Q: What is the target?

A: It is a bacterial protein annotated as similar to oligosaccharide deacetylase, possibly just one domain of it. The site is its N-terminal helix, together with a second helical patch and residues near the C-terminus.

Q: Here is the target sequence: MRPVITQVKAEIKKILGSLTSVVTKDRVAALTFDDGPHPEFTPQVLDVLDRHRAQATFFMVGQAAKQYPDLVRRVGEAGHAIGGHSWDHSSFRRLTGSERRRQMLACQEALAPYGSPLVRPPYGEQSLAARLDAFRLGYEVVGWSFDVGDWYELDASLMANRLVEWLQPGSVVLLHDALFDQSKPASERKHERQSHADRKFMLKALDEALKRLSGRYHFVTVPELLRRGSPYRTFWFKKFVY

The starting design is this 66-residue minibinder: MRISRREFRKFFSLFVKFVEEFSDFFDDDDDDVDDFEERLENLGYSERILRLILFFVFFRRFRRRR

In silico complex, binder last:
């Protein structure tokens, strides 16, 4: 029974697990950005990435992508990967199966033709039903290796230190080029100051970290990272709030 | 590799039930093959049932690639 048990675990994790890292000896990692595109901050992220010759992956909210299709095109044409982050940033765990599938498909339509078959559930909230829906629709569910805390942290030096010190070959790094609020259009946050929704602290941290990592790591898209090694997938059901 | 829709529903239901009952097993990377084997036996999961689950997983992988 033990060989079959081990095989069952491995094969189910391959089809239902969330990607959190890739096992590789290459000094490559994936920077990933949730909640965009944002008319102010997404262009600034693109500028930082270009200065450092880095590629990244953007998990876009479908409503934001529909509102800013020129930014979706700009991200894709700059060589970055694009995945889905639901239509309206609803928790996949709180939706019915039909609502969840509609959210994923509507988001993918707004990303076309630039979207990859990648999804990151909002809030990291997942259920077995949500995993089965993503699998059935042909998506890779992407989690992360670590979170530098750019959605609540205002200390740019601290976030830069976390990024540099926690990075390992095959890491998938969680960042945000916007903080999407279901109750407000993204445009209402355009001129926010002195709040965690202002991406300037993350942008400063990113620029500093990429300078310090220069010549030590190559930053690639999630699809490229997957070509560089063996995917590591986990179930994080009990770690999610909501 | 063809199965009827009725057979698919049976395999899918078995697969979902198994994953729901043992989801904690997939969260733990290293430990407890012995503990998991004991739980399987106590709940009536035979090696034959586990091989049916594997068959379904492989069937879905081939369908997904198409």
């Amino acid at each position: 029974m033990r060989p079959v048990i081990t095989q069952v675990k491995a094969e189910i994790k391959k089809i239902l697990g969330s990607l959190t890292s890739v096992v590789t000896k290459d000094r490559v990692a994936a920077l990933t950005f949730d909640d965009g595109p944002h008319p102010e901050f997404t262009p600034q992220v693109l500028d930082v990435l270009d200065r450092h010759r880095a590629q990244a992956t953007f998990f876009m909210v479908g409503q934001a992508a529909k509102q800013y299709p020129d930014l979706v095109r700009r991200v894709g044409e700059a060589g970055h990967a694009i995945g889905g982050h639901s239509w309206d940033h609803s928790s996949f765990r709180r939706l019915t199966g039909s609502e969840r599938r509609r959210q994923m498909l509507a988001c993918q339509e707004a990303l076309a033709p630039y979207g990859s078959p990648l999804v990151r559930p909002p809030y990291g909230e997942q259920s077995l039903a949500a995993r089965l829906d993503a699998f059935r629709l042909g998506y890779e569910v992407v989690g992360w290796s670590f979170d530098v805390g750019d959605w609540y942290e205002l200390d740019a030096s601290l976030m830069a230190n976390r990024l540099v010190e926690w990075l390992q070959p095959g890491s998938v790094v969680l960042l945000h080029d916007a903080l999407f609020d279901q109750s407000k259009p993204a445009s209402e946050r355009k001129h926010e100051r002195q709040s965690h929704a202002d991406r300037k602290f993350m942008l400063k941290a990113l620029d500093e970290a990429l300078k310090r990592l220069s010549g030590r790591y190559h930053f690639v898209t999630v699809p490229e990272l997957l070509r560089r090694g063996s995917p590591y997938r986990t179930f994080w059901f009990k770690k999610f709030v909501y | 590799m063809r199965i009827s829709r009725r057979e698919f529903r049976k395999f899918f239901s078995l697969f979902v039930k198994f994953v729901e009952e043992f989801s904690d097993f997939f969260d733990d990377d290293d430990d407890d093959v012995d503990d998991f084997e004991e739980r399987l036996e106590n709940l009536g999961y035979s090696e034959r049932i586990l091989r049916l689950i594997l068959f379904f997983v492989f069937f879905r992988r081939f369908r997904r690639r198409r």

How do they meet?

A: Every structure and effect described here is computed, not measured. The binder's three helices cover target residues V4, I5, V8, I12, I15 and L16 and reach L128, L132 and F135. The target's R2, E11 and K13 form salt bridges with the binder.

Q: The first step changes the binder's D to K at position 27, E to W at position 37 and I to F at position 53. What happens?

A: Binder E37 lies against target M1 and I5 and pairs with R2. D27 grazes target F235 and W236, and I53 grazes I12. The modelled interface deteriorates sharply, leaving no reliable placement for the binder. Losing the salt bridge and adding bulk may both contribute. The starting design remains the current lead.

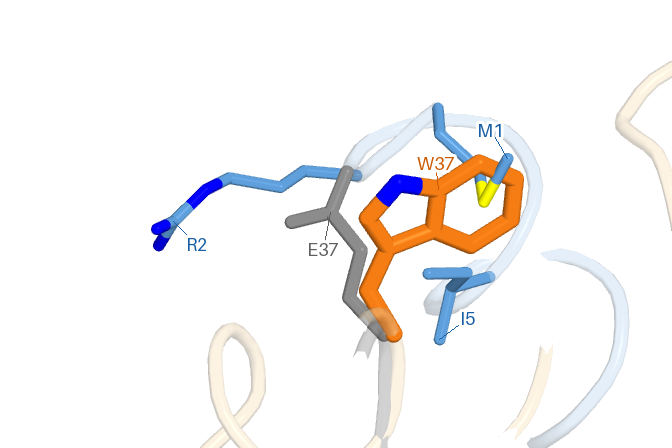
E to W at position 37, overlaid on the earlier pose, with the old side chain gray, the new one orange and target M1, R2 and I5 blue. Each close-up shows one of several predicted models, with close polar atoms joined by dashes; the text follows the consensus of the predictions, so the two can differ.

Q: What about F to Y at position 15, F to Q at position 26 and L to M at position 54?

A: F15 covers target I12, I15 and L16; loop residue F26 meets K9, I12, K13 and F235; and L54 meets Q7, V8 and E11. Predicted binding is greatly reduced, so the changes are dropped. The pose is uncertain, but a hydroxyl at position 15 may suit its hydrophobic surroundings poorly.

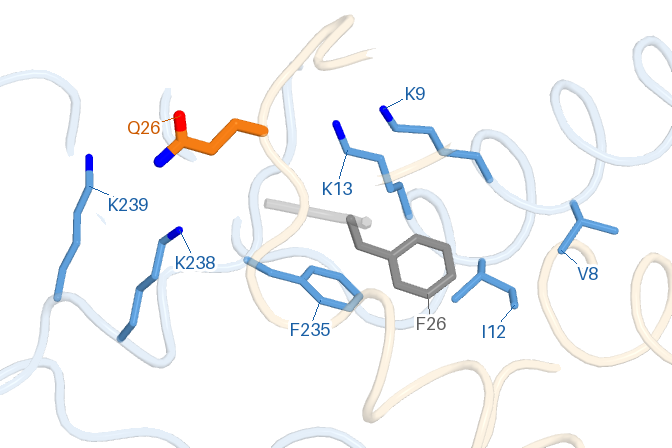
F to Q at position 26, overlaid on the earlier pose near target K9, I12, K13 and F235.

Q: And E to R at position 37 with L to R at position 50?

A: E37 pairs with target R2, while L50, in helix 3, rests on target M1 and V4. The modelled interaction gets much weaker, with no dependable pose, and neither change stays. The arginines plausibly repel R2 and put charge on a nonpolar surface.

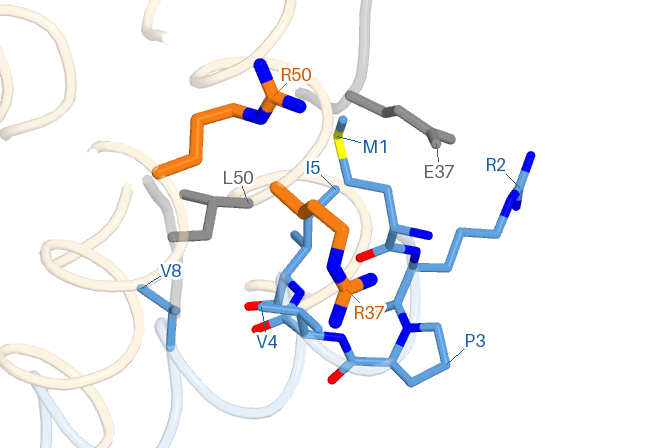
E to R at position 37 and L to R at position 50, overlaid on the earlier pose near target M1, R2, V4 and I5.

Q: What comes of F to A at position 26, F to H at position 36 and E to R at position 38?

A: F26 touches target K9, I12, K13 and F235. In helix 2, F36 touches target I5 and E38 has no lasting partner. Predicted binding is essentially unchanged, and the current lead stands. A26 only brushes target F237, H36 brushes I5, and R38 stays free. New contacts may compensate: binder V19 reaches target W236, while binder F22 and D27 engage K9.

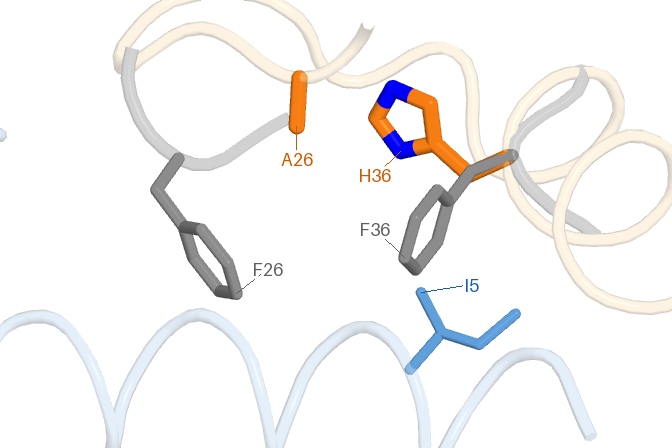
F to A at position 26 and F to H at position 36, with target I5 and the old binder overlaid on the new pose.

Q: How about F to Y at position 12, V to A at position 57 and R to M at position 60?

A: F12, in helix 1, skims target L132. In helix 3, V57 contacts target E11 and I15, and R60 contacts F135. The modelled interface improves greatly, making this the current lead. Y12 settles against L132 and M60 against I15, while A57 keeps only faint contact. Binder R61 and R64 gain target K14 and G138, respectively. An uncharged residue at position 60 probably suits this hydrophobic patch, though no change is tested alone.

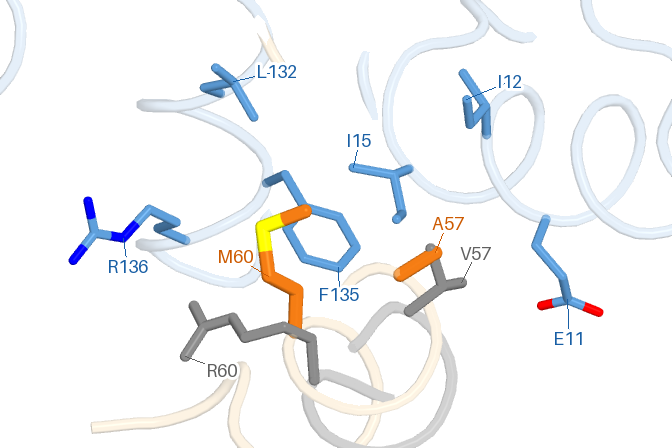
R to M at position 60 and V to A at position 57, with target E11, I15, L132 and F135.

Q: What follows from F to M at position 26, D to Q at position 31 and I to Y at position 53?

A: F26 sits against target K9, I12 and F235, D31 grazes K9, and I53 grazes V8 and I12. Predicted binding is strongly reduced, and the set is discarded. M26 retains K9 and F235 and adds a backbone hydrogen bond to K13, but loses I12. Q31 still grazes K9, and Y53 finds no stable partner. Binder F15 loses target I15 and L16, suggesting that the central hydrophobic fit is disturbed.

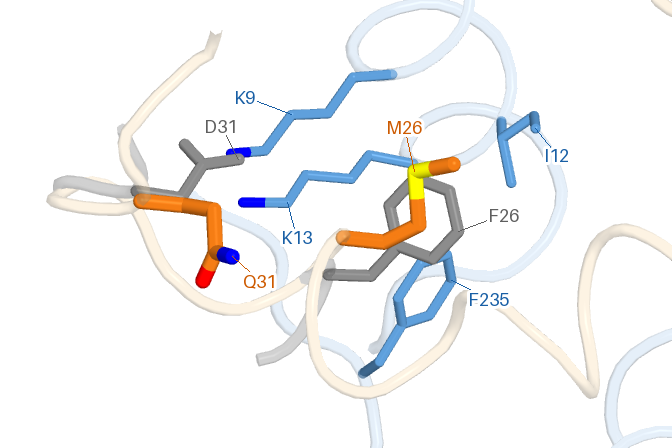
F to M at position 26 and D to Q at position 31, with target K9, I12, K13 and F235.

Q: And D to R at position 29, E to S at position 37 and R to L at position 66?

A: Loop residue D29 bonds with target K13 and Y232, E37 meets R2 and I5, and R66 is unengaged. The modelled interaction holds about level, so nothing is carried forward. R29 and L66 make no lasting contact, and S37 only skims target M1 and I5. The salt bridges to K13 and R2 from these positions therefore seem dispensable.

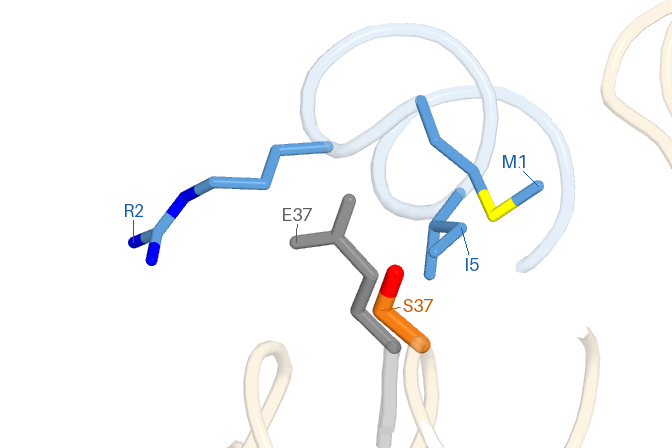
E to S at position 37, with target M1, R2 and I5.

Q: What do F to Q at position 18 and R to H at position 66 do?

A: F18, in helix 1, covers target V8 and I12, whereas R66 sits free at the binder's end. The modelled interface deteriorates severely, no trustworthy pose emerges, and both changes are dropped. Position 18 is the likelier cause, since a polar amide replaces a ring on hydrophobic side chains.

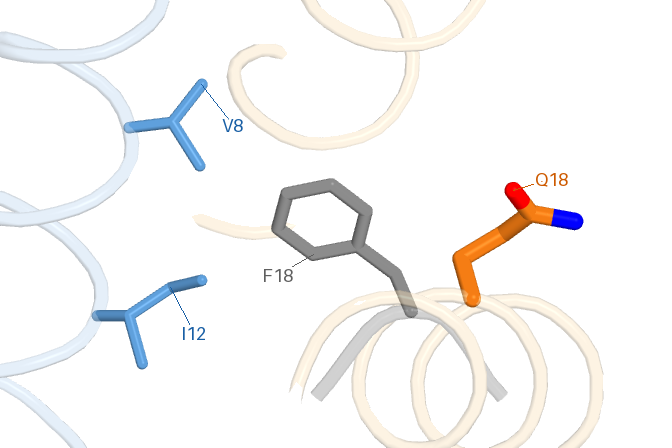
F to Q at position 18, with target V8 and I12.

Q: The next step has F to Y at position 8, M to L at position 60 and R to L at position 61. How does it fare?

A: F8 has no regular partner, and M60 touches target I15. R61 pairs with target E11 and touches I15, F135 and the like-charged K14. Predicted binding is improved, and this becomes the current lead. Y8 hydrogen-bonds to target R136, L60 keeps I15, and L61 lies against E11, K14, I15 and F135. Relieving repulsion from K14 may outweigh the lost salt bridge, although the new hydrogen bond could also help.

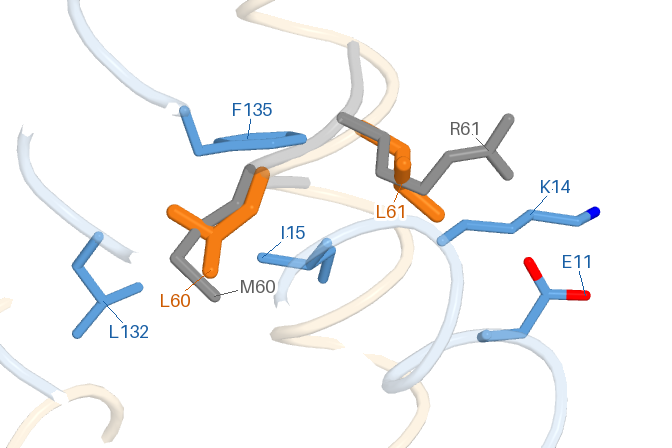
R to L at position 61 and M to L at position 60, with target E11, K14, I15 and F135.

Q: What about L to F at position 50, L to Y at position 54 and L to Y at position 61?

A: These leucines line the target's N-terminal helix: L50 at M1 and V4, L54 around V8, and L61 around I15. The modelled interaction gets far weaker, so the leucines stay. The binder cannot be placed with confidence, perhaps because the rings are too bulky to fit between the helices.

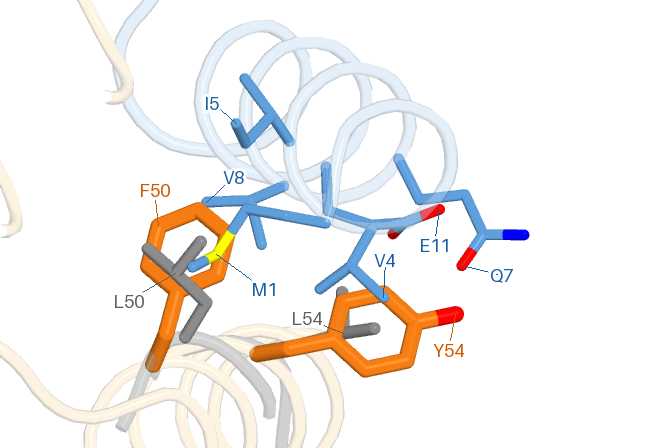
L to F at position 50 and L to Y at position 54, with target M1, V4, Q7, V8 and E11.

Q: And F to W at position 18, L to F at position 40 and E to D at position 47?

A: F18 covers target V8 and I12, and L40 covers I5. E47 touches target V4 and hydrogen-bonds to the backbone of M1. Predicted binding is heavily reduced, and none is kept. W18 retains its partners, but F40 and D47 merely brush M1. Binder F15 also loses target I15, and V19 loses I12. The larger rings may shift the helices, and aspartate may be too short for the hydrogen bond.

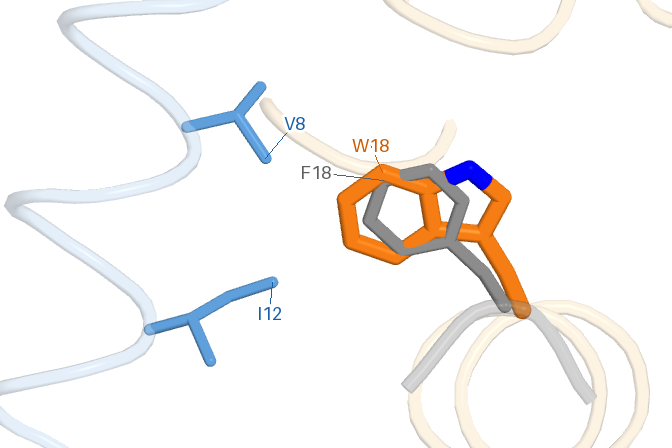
F to W at position 18, with target V8 and I12.

Q: How do V to P at position 33 and F to Y at position 59 fare?

A: V33, in helix 2, touches target R2, while F59 has no consistent contact. Predicted binding is about unchanged, as is the contact pattern: P33 meets R2 and Y59 stays free. Neither is adopted.

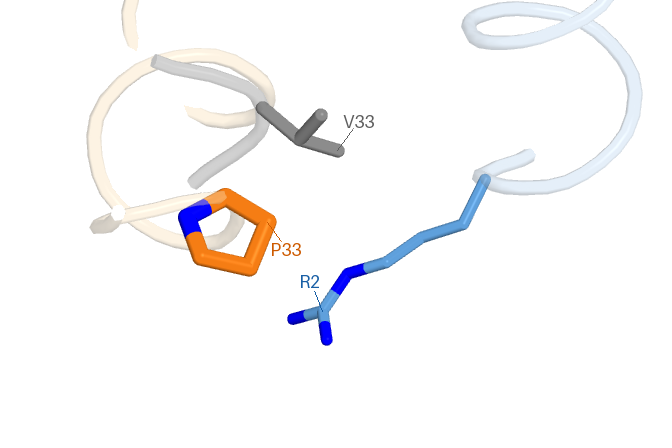
V to P at position 33 beside target R2, with the old binder overlaid on the new pose.

Q: What happens with F to A at position 26 and F to H at position 36, leaving position 38 alone?

A: F26 rests on target K9, I12 and F235, and F36 on I5. The modelled interface improves, and both changes join the current lead. A26 contacts target W236, while H36 lightly touches I5 and K9. Binder F22 gains target K9, and binder D28 meets T234 and hydrogen-bonds to the backbone of F235. Less bulk may let the loop settle there. The same pair made little difference earlier, so its benefit apparently depends on the intervening changes or on keeping E38.

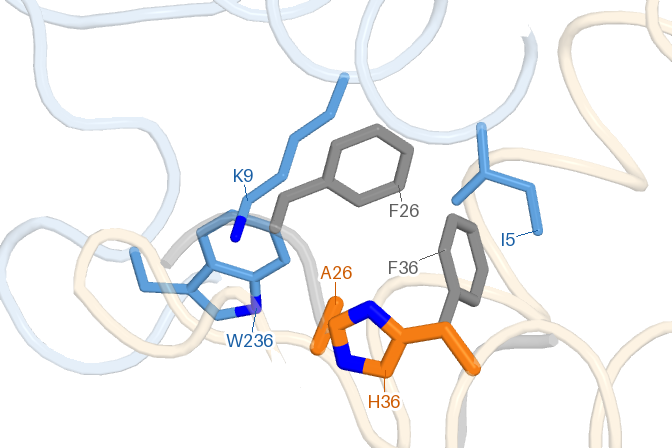
F to A at position 26 and F to H at position 36, with target I5, K9 and W236 and the old binder overlaid on the new pose.

Q: What about E to R at position 41 and L to R at position 52?

A: E41, in helix 2, touches target M1, and L52, in helix 3, has no steady partner. The modelled interaction is about as strong as before, so the current lead stays. R41 still touches M1, suggesting that charge matters little there, and R52 remains free. Around the binder's loop, gained and lost contacts may cancel out.

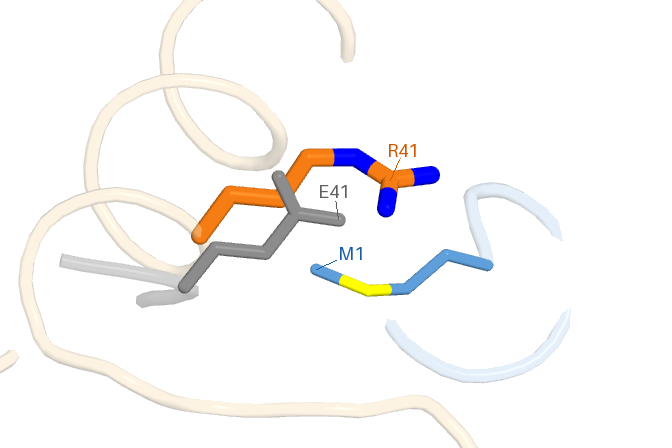
E to R at position 41, with target M1.

Q: And K to R at position 17, V to P at position 33 and E to R at position 41?

A: K17 lacks a lasting contact, V33 meets target R2, and E41 meets M1. The modelled interface shows no real change, and these are left out. R17 stays free while P33 and R41 keep the same partners, which probably explains the tolerance.

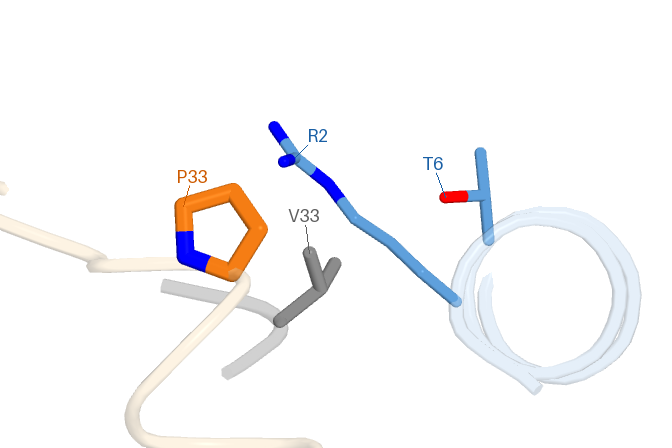
V to P at position 33, with target R2 and T6.

Q: Which design is best overall?

A: It is the current lead: MRISRREYRKFYSLFVKFVEEFSDFADDDDDDVDDHEERLENLGYSERILRLILFFAFFLLFRRRR

It differs from the start by Y8, Y12, A26, H36, A57, L60 and L61. Predicted binding is greatly improved, and the interface is modelled with confidence.

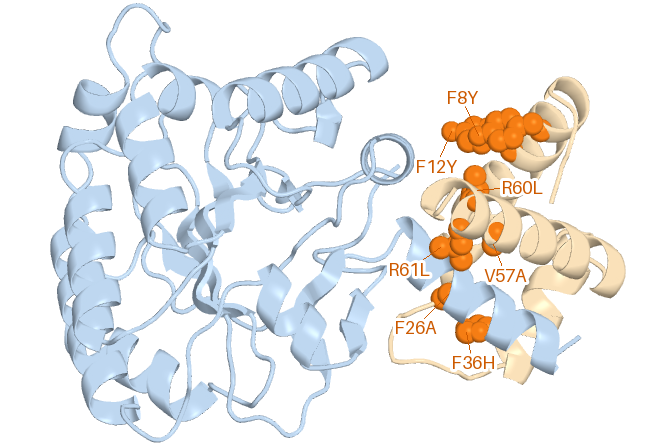
The final complex, with the target pale blue, the binder pale orange and side chains that differ from the start as orange spheres.

Q: What does this target want from a binder?

A: The predictions favor a closely fitted hydrophobic face along its N-terminal helix. Binder F15, F18 and V19 cover the stretch from target V8 to L16, with leucines at positions 40, 50 and 54 alongside and E47 reaching the backbone of target M1. They also favor nonpolar, nonaromatic residues at positions 60 and 61 against target I15 and F135, accompanied by a small A57 and by Y12 on target L132. In this setting, a small residue at position 26, paired with H36, appears to help binder D28 engage target T234 to W236.

Positions 33 and 41 look tolerant, and salt bridges from positions 29, 37 and 61 look optional. The predictions disfavor added polarity at positions 15 and 18, charge at position 50, a shorter acid at position 47 and bulkier rings along the hydrophobic face, though each warning rests on changes made in combination.